The target was a winged helix DNA-binding domain-containing protein from Actinomycetes.

Target sequence: MAEKPRKGPGEEEGRAGSETWAAKPADLAGMGASAASEVDIDPVIHAQARLRIMATLAAVPVGDELHFPRLRELLDMTAGNLSTHLSKLEGAGYVQQNKTYAGRSPATFLALTPEGRVAFERYVRNLRSLLDA

Starting antibody Fv, numbered sequentially along its heavy (H:) and light (L:) chains: VH: EVQLQESGPSLVKPSQTLSLTCSVTGDSDDFLAWSWIRKFPGNKLEYMGYIGAGGYTDYHPSLKSRISITRDTSKNQYYLQLNSVTTEDTATYYCASLAGSVWGAGTTVTVSS VL: DIVLTQSPATLSVTPGDSVSLSCRASQSISRSLHWYQQKSHESPRLLIKYATNLMSGIPSRFSGSGSGTDFTLSINSVETEDFGMYFCQQSYTVLRTFGGGTKLEIK

The predicted pose of the binder on its target:
Amino acid sequence: MAEKPRKGPGEEEGRAGSETWAAKPADLAGMGASAASEVDIDPVIHAQARLRIMATLAAVPVGDELHFPRLRELLDMTAGNLSTHLSKLEGAGYVQQNKTYAGRSPATFLALTPEGRVAFERYVRNLRSLLDA
Amino acid sequence: EVQLQESGPSLVKPSQTLSLTCSVTGDSDDFLAWSWIRKFPGNKLEYMGYIGAGGYTDYHPSLKSRISITRDTSKNQYYLQLNSVTTEDTATYYCASLAGSVWGAGTTVTVSS
Amino acid sequence: DIVLTQSPATLSVTPGDSVSLSCRASQSISRSLHWYQQKSHESPRLLIKYATNLMSGIPSRFSGSGSGTDFTLSINSVETEDFGMYFCQQSYTVLRTFGGGTKLEIK
């Protein structure tokens, strides 16, 4: 059985009436012909390893986190390779790393940031648009 | 190491457009998304918006009608435009990495006649 | 908007005192709360991310705690270089917001 995500720092949860200063995913779809045409496929996400990381973390419920060894297992990656790609995603602002302790042992937990979730949703939409053309 | 430097006018007249440039130098491979933040007189900070690695932008709702953040990745430069400025836009303007780990030195802009 | 209320507005102390700075969020933001220091004529410096994670190069006398709505930055034995402004900032939503700041000044 795969280790289940633990409750961690929250991602944005749906909120009735909340108007963020960001365009919603549906707004991007409505803008597809004009504004979205100036936004390329995200080069940080458009890499095999980072795409797999983003897709795996996007499946984690908002508010939950995934332990680093569990993410390694799901992706079948070495710790060094995974750590390198997580650093790039963190630098892009897409992934948060919560470094803490499990008992006395160092532990790292991961989740998408709100910006990372928006970026992944747009990446998927843009890729589908290219493939459907 | 990565370094950020803001540049642009220090004085802008009301109703004009404020245009600032953030120049990114050094080893910036791990920093692909950038924010603009301003600090008003009285030490209040406002997050203005950001541009993501894929070029997507999001802006503070109070600024959405008059702000634009753009980039030229070949020059590693990021731009802020703020249209129709008033004296209330007088502030020190910073660019920073989206995660907030690296900040520019800041540039003070005064809006007055 | 998620409002962050910092208290006290000003904290006057003698070097060597230990202090706690408060940041209260208008709604739960889990641990998506970050602390910045800004000294006179300098840019903000990230001290702590995600409530408790001390940034590299930040002295261990700084620590953070809290989750949900109530967060604390603690400075154990204030040093003269610690005086300045302290801001909290949330990243729970894309619309990031800052607290109003706490000024840490010499008594």
């Amino acid at each position: 059985m795969a280790e289940k995500p633990r409750k961690g720092p929250g991602e944005e949860e749906g909120r009735a009436g909340s108007e963020t200063w960001a365009a919603k995913p549906a707004d991007l779809a409505g803008m597809g012909a004009s504004a979205a045409s100036e936004v390329d496929i995200d080069p940080v996400i458009h890499a095999q390893a980072r795409l797999r990381i983003m897709a795996t973390l996007a499946a984690v419920p908002v508010g939950d986190e995934l332990h680093f060894p569990r993410l390694r297992e799901l992706l079948d990656m070495t710790a060094g390779n995974l750590s390198t790609h997580l650093s790039k995603l963190e630098g892009a602002g897409y992934v948060q790393q919560n470094k803490t302790y499990a008992g006395r042992s160092p532990a790292t937990f991961l989740a998408l940031t709100p910006e990372g979730r928006v970026a992944f949703e747009r990446y998927v939409r843009n890729l589908r648009s290219l493939l459907d053309a | 190491e990565v370094q950020l430097q803001e540049s642009g006018p220090s004085l802008v007249k009301p109703s004009q457009t404020l245009s600032l440039t953030c120049s990114v130098t050094g080893d910036s491979d791990d920093f692909l998304a950038w924010s603009w933040i301003r600090k008003f007189p009285g030490n209040k900070l406002e997050y203005m918006g950001y541009i993501g690695a894929g070029g997507y932008t999001d802006y503070h709702p109070s600024l959405k009608s008059r702000i634009s953040i753009t980039r030229d990745t070949s020059k590693n430069q990021y731009y802020l435009q703020l249209n129709s400025v008033t004296t209330e836009d007088t502030a020190t303007y910073y660019c920073a990495s989206l995660a907030g780990s690296v900040w520019g030195a800041g540039t003070t802009v005064t809006v007055s006649s | 908007d998620i409002v962050l209320t910092q208290s006290p507005a000003t904290l006057s102390v003698t070097p060597g005192d230990s202090v706690s700075l408060s940041c209260r969020a208008s709604q739960s933001i889990s641990r998506s709360l970050h602390w910045y220091q800004q000294k006179s004529h300098e840019s903000p410096r990230l001290l702590i991310k995600y409530a408790t994670n001390l940034m590299s190069g930040i002295p261990s006398r700084f620590s953070g705690s809290g989750s949900g709505t109530d967060f604390t930055l603690s400075i154990n034995s204030v040093e003269t270089e610690d005086f300045g402004m302290y801001f909290c900032q949330q990243s729970y939503t894309v619309l990031r917001t800052f607290g109003g700041g706490t000024k840490l000044e010499i008594k």

All structures and effects described here came from comparing predicted complexes, and none was measured.

## Round 1: L:L95I

The edit L:L95I replaced a CDR-L3 leucine that rested against target W21. In the model, it appeared to impair binding. The isoleucine made no lasting target contact, and as the pose shifted, H:A53 lost its contact with target V44 and H:G54 its hydrogen bond to target D42. Branching closer to the backbone may have spoiled the fit.

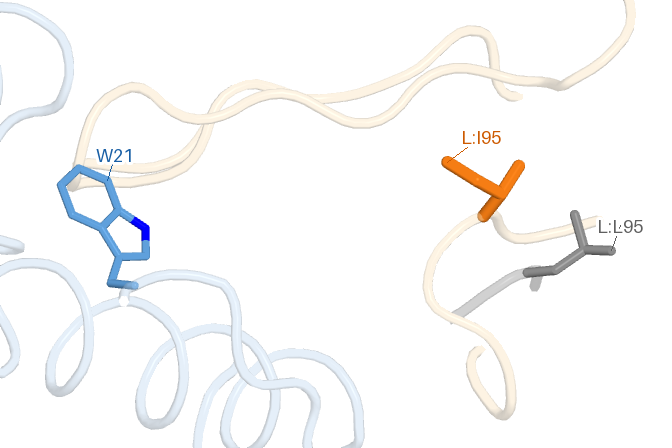
L:L95I beside target W21, with the old side chain in gray, the new one in orange and target residues in blue. Only one of the repeated predictions is pictured each time, with dashes for its possible hydrogen bonds; the text follows the consensus of the predictions, so the two can differ.

## Round 2: L:S30G

L:S30, in CDR-L1, only grazed target P9. With L:S30G, the predicted association seemed to hold, and the starting design remained the current lead. The pose moved, but glycine brushed the same proline, suggesting that the serine side chain had contributed little.

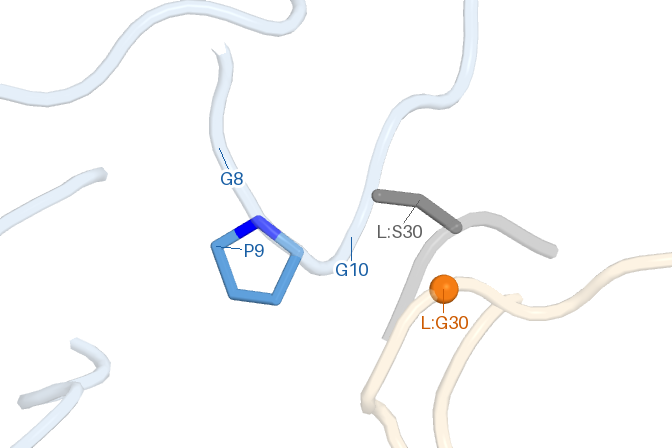
L:S30G with target G8, P9 and G10.

## Round 3: H:L98K

H:L98, in CDR-H3, lay against target G93 and E115. When H:L98K was introduced, predicted binding declined sharply. The model could not place the binder with confidence. Although lysine might seem a natural partner for glutamate, this spot probably needed leucine's nonpolar bulk more than a charge.

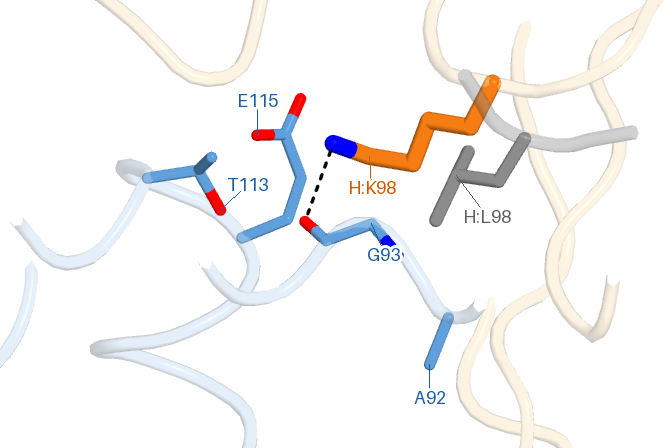
H:L98K with target A92, G93, T113 and E115.

## Round 4: L:Y92F

L:Y92F removed the hydroxyl from a CDR-L3 tyrosine that skimmed target E13, R15 and P114. It appeared to leave modeled binding unaffected and was not kept. In a shifted pose, the phenylalanine settled against target G10 and E11, L:R31 hydrogen-bonded to target N98, and L:Y50 met target P9. These added contacts brought no clear benefit.

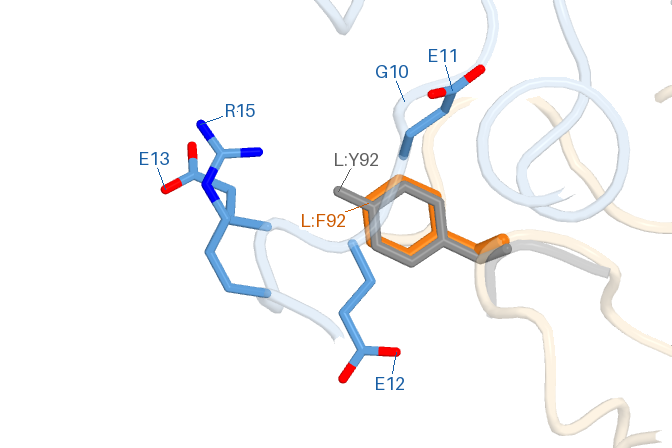
L:Y92F with target G10, E11, E12, E13 and R15.

## Round 5: H:Y50R

The ring of H:Y50, in CDR-H2, leaned on target W21 and E115. With H:Y50R, the predicted association deteriorated severely. No reliable pose emerged. A flexible, charged arginine probably could not replace the broad aromatic surface, even with a glutamate nearby.

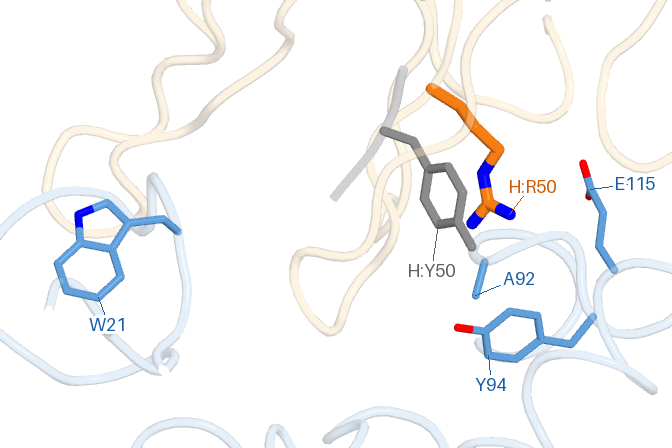
H:Y50R with target W21, A92, Y94 and E115.

## Round 6: H:A53E

H:A53, also in CDR-H2, nestled against target V44 while its backbone hydrogen-bonded to target Y94. When H:A53E entered the current lead, computed binding fell steeply. The binder's placement became uncertain. The site probably lacked room for a larger side chain, and a negative charge near target D42 may have added to the cost.

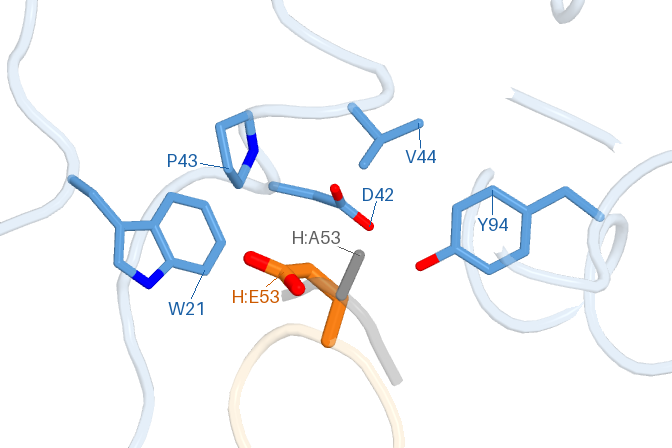
H:A53E with target W21, D42, P43, V44 and Y94.

## Round 7: L:Y50L

L:Y50L exchanged a CDR-L2 tyrosine that sat against target Q96. The edit appeared to enhance predicted binding, and this design became the current lead. The pose adjusted, with leucine touching both Q96 and N98 on the target strand. A shorter, branched side chain may have fitted that surface more closely than the ring had.

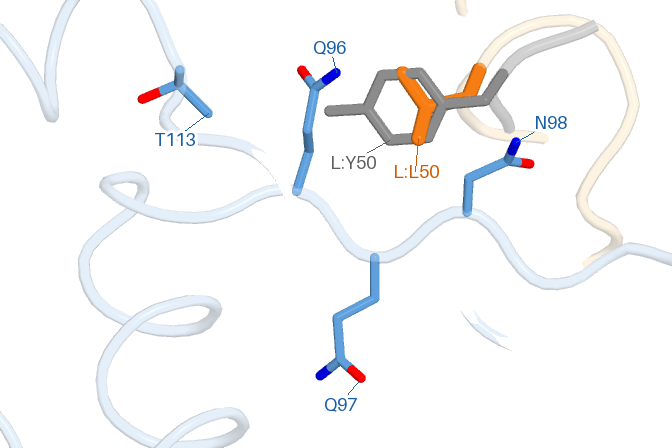
L:Y50L with target Q96, Q97, N98 and T113.

## Round 8: L:S30P

In the current lead, L:S30 hydrogen-bonded to the backbone of target P9. With L:S30P, the modeled association seemed unchanged, and serine stayed. The pose shifted, and proline traded the hydrogen bond for packing against the same residue. Together with the glycine result, this suggested a tolerant position at the edge of the interface.

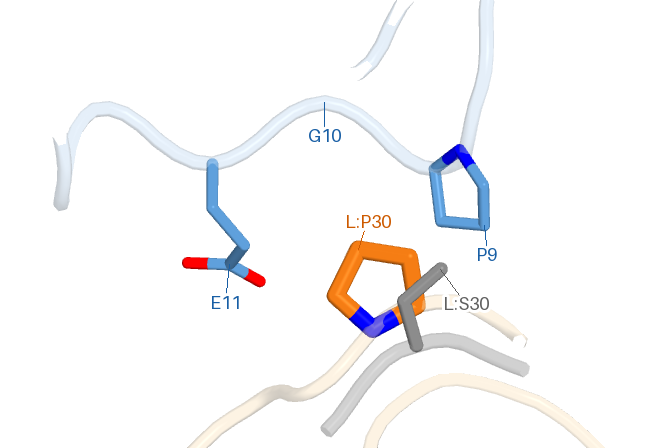
L:S30P with target P9, G10 and E11.

## Round 9: H:L98T

H:L98 still rested on target G93 and E115. When H:L98T was introduced, predicted binding declined. Threonine scarcely reached E115, the pose moved, and H:Y56 lost contact with target V118. Since a long, charged residue and a short, polar one had both fallen behind, leucine's combination of reach and hydrophobicity probably mattered.

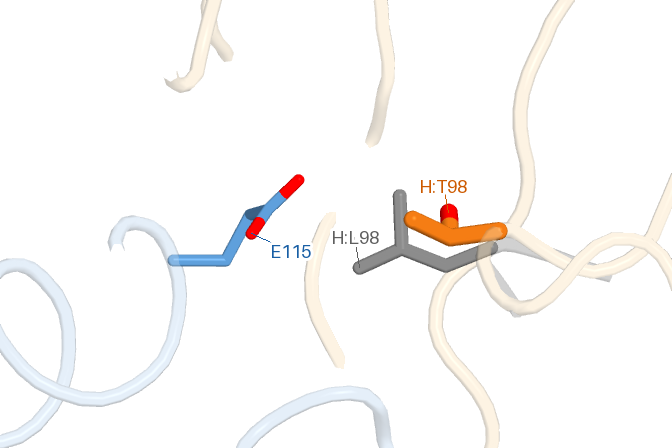
H:L98T with target E115, the old binder laid onto the new pose.

## Round 10: L:S28Q

L:S28Q lengthened a CDR-L1 residue that had no persistent contact with the target. Binding appeared unaffected in the model, so the current lead was unchanged. Despite a shift in pose, glutamine found no steady partner either, which likely explained the neutral result.

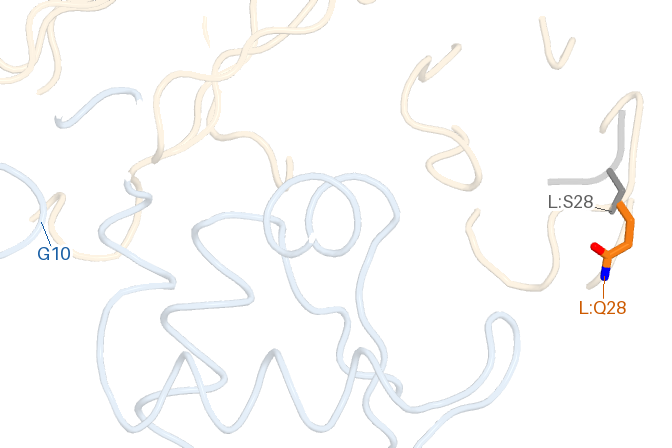
L:S28Q with target G10.

## Round 11: H:G54I

H:G54, in CDR-H2, used its backbone to hydrogen-bond with target D42 and with the backbone of target D40. With H:G54I, the predicted association seemed to deteriorate. Isoleucine instead pressed against target D42 and P43. In the shifted pose, H:L32 gained a backbone hydrogen bond with target G91, but H:D30 lost its salt bridge to target K88, and H:A53 lost its hold on target V44 and Y94. The added bulk probably kept the loop from approaching closely.

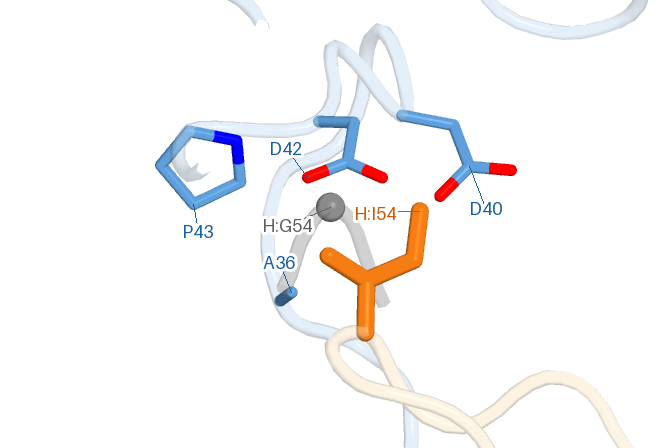
H:G54I with target A36, D40, D42 and P43.

## Round 12: H:G54L

H:G54L placed leucine at the same glycine, whose backbone bonded to target D40 and D42. Predicted binding declined. The binder adopted a different pose, with leucine lying against both aspartates in place of the hydrogen bonds. The shared result for isoleucine and leucine suggested that bulk was the problem, wherever the side chain branched.

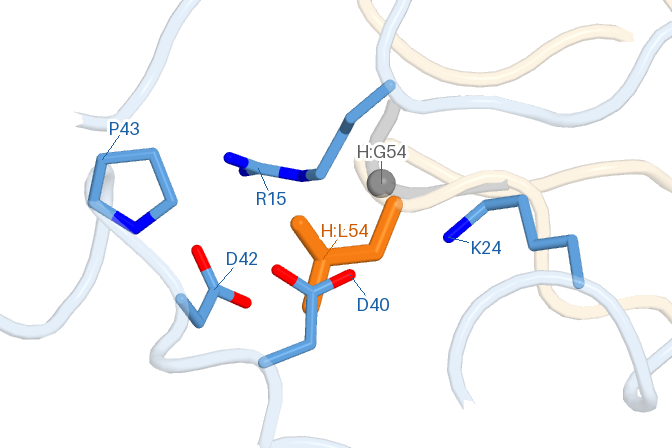
H:G54L with target R15, K24, D40, D42 and P43, the old binder laid onto the new pose.

## Round 13: L:V94L

L:V94L extended a CDR-L3 valine that, in the current lead, touched target P114. It appeared to enhance modeled binding and was carried forward alongside L:Y50L. Leucine reached target W21, P114, E115 and V118. As the pose shifted, H:D58 formed a salt bridge with target R122, while H:Y56 let go of target V118. The longer side chain probably covered more of the nonpolar patch on this helix.

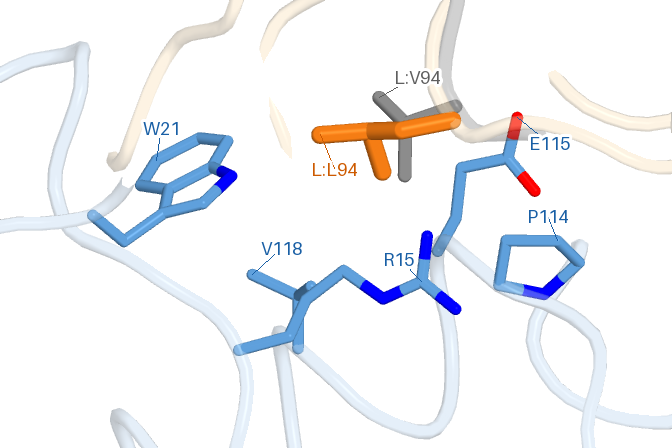
L:V94L with target R15, W21, P114, E115 and V118, the old binder laid onto the new pose.

## Round 14: L:S91N

L:S91, in CDR-L3, made only glancing contact with target P114. With L:S91N, the predicted association seemed to improve, and the edit joined the current lead. The pose adjusted, and asparagine hydrogen-bonded to target E115. Its amide apparently offered the carboxylate a donor at a distance serine could not span.

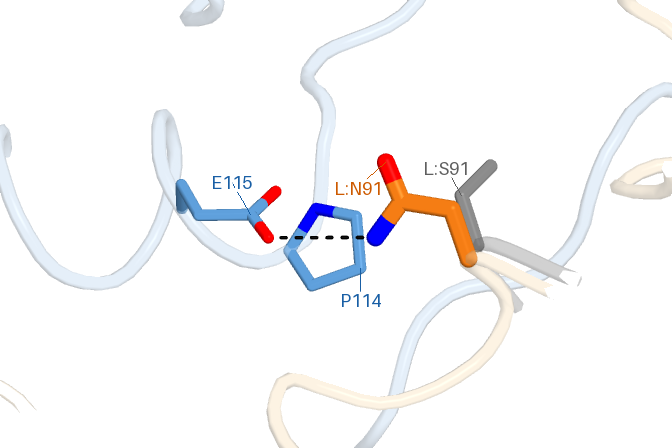
L:S91N with target P114 and E115.

## Round 15: H:A53Y

H:A53 still packed against target V44, with its backbone bonded to target Y94. When H:A53Y was introduced, predicted binding dropped sharply. The binder took up another pose, in which tyrosine merely brushed target E121. Both a charged and an uncharged larger residue had now fared badly here, pointing to limited space as the likely common cause.

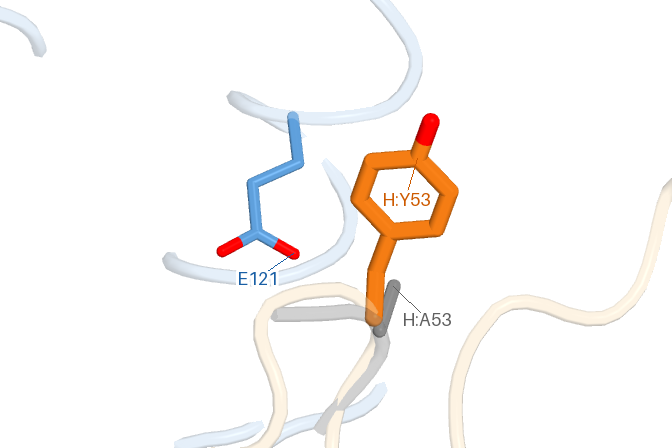
H:A53Y with target E121, the old binder laid onto the new pose.

## What the predictions favored

The best design combined L:Y50L, L:V94L and L:S91N. It was predicted to bind far better than the starting design, with a confidently modeled interface.

Final sequence: VH: EVQLQESGPSLVKPSQTLSLTCSVTGDSDDFLAWSWIRKFPGNKLEYMGYIGAGGYTDYHPSLKSRISITRDTSKNQYYLQLNSVTTEDTATYYCASLAGSVWGAGTTVTVSS VL: DIVLTQSPATLSVTPGDSVSLSCRASQSISRSLHWYQQKSHESPRLLIKLATNLMSGIPSRFSGSGSGTDFTLSINSVETEDFGMYFCQQNYTLLRTFGGGTKLEIK

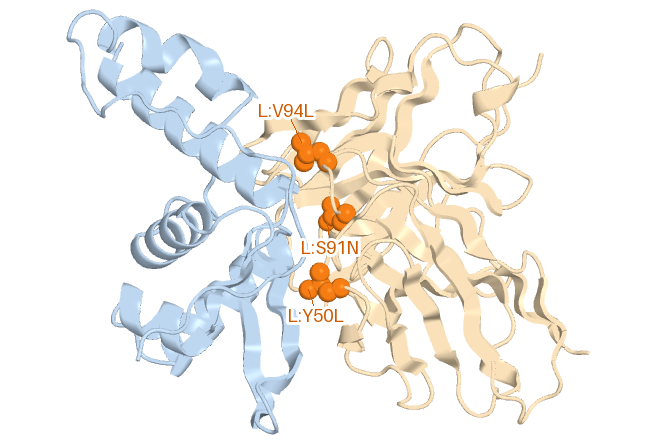
The final complex, with the target in pale blue, the binder in pale orange and side chains that differ from the start as orange spheres.

Target E115 was a hub of this interface. The predictions favored packing against it with H:Y50 and H:L98, while L:R96 supplied a salt bridge and L:N91 a hydrogen bond. Leucine was preferred to valine at L:94, against target P114 and V118, and to tyrosine at L:50, against target Q96 and N98.

Near target D40, D42, V44 and Y94, the models favored small residues, H:A53 and H:G54, which let the backbone make the hydrogen bonds. Further salt bridges, from H:D30 to target K88, H:D58 to target R122 and L:K49 to target E90, completed the modeled interface, though those positions were never edited.

The predictions argued against bulk at H:53 or H:54, a positive charge at H:50 or H:98, threonine at H:98 and isoleucine at L:95. The edits tried at L:28, L:30 and L:92 made little difference. Overall, they favored keeping the heavy chain's close fit and refining the shape and reach of light-chain residues already near the target.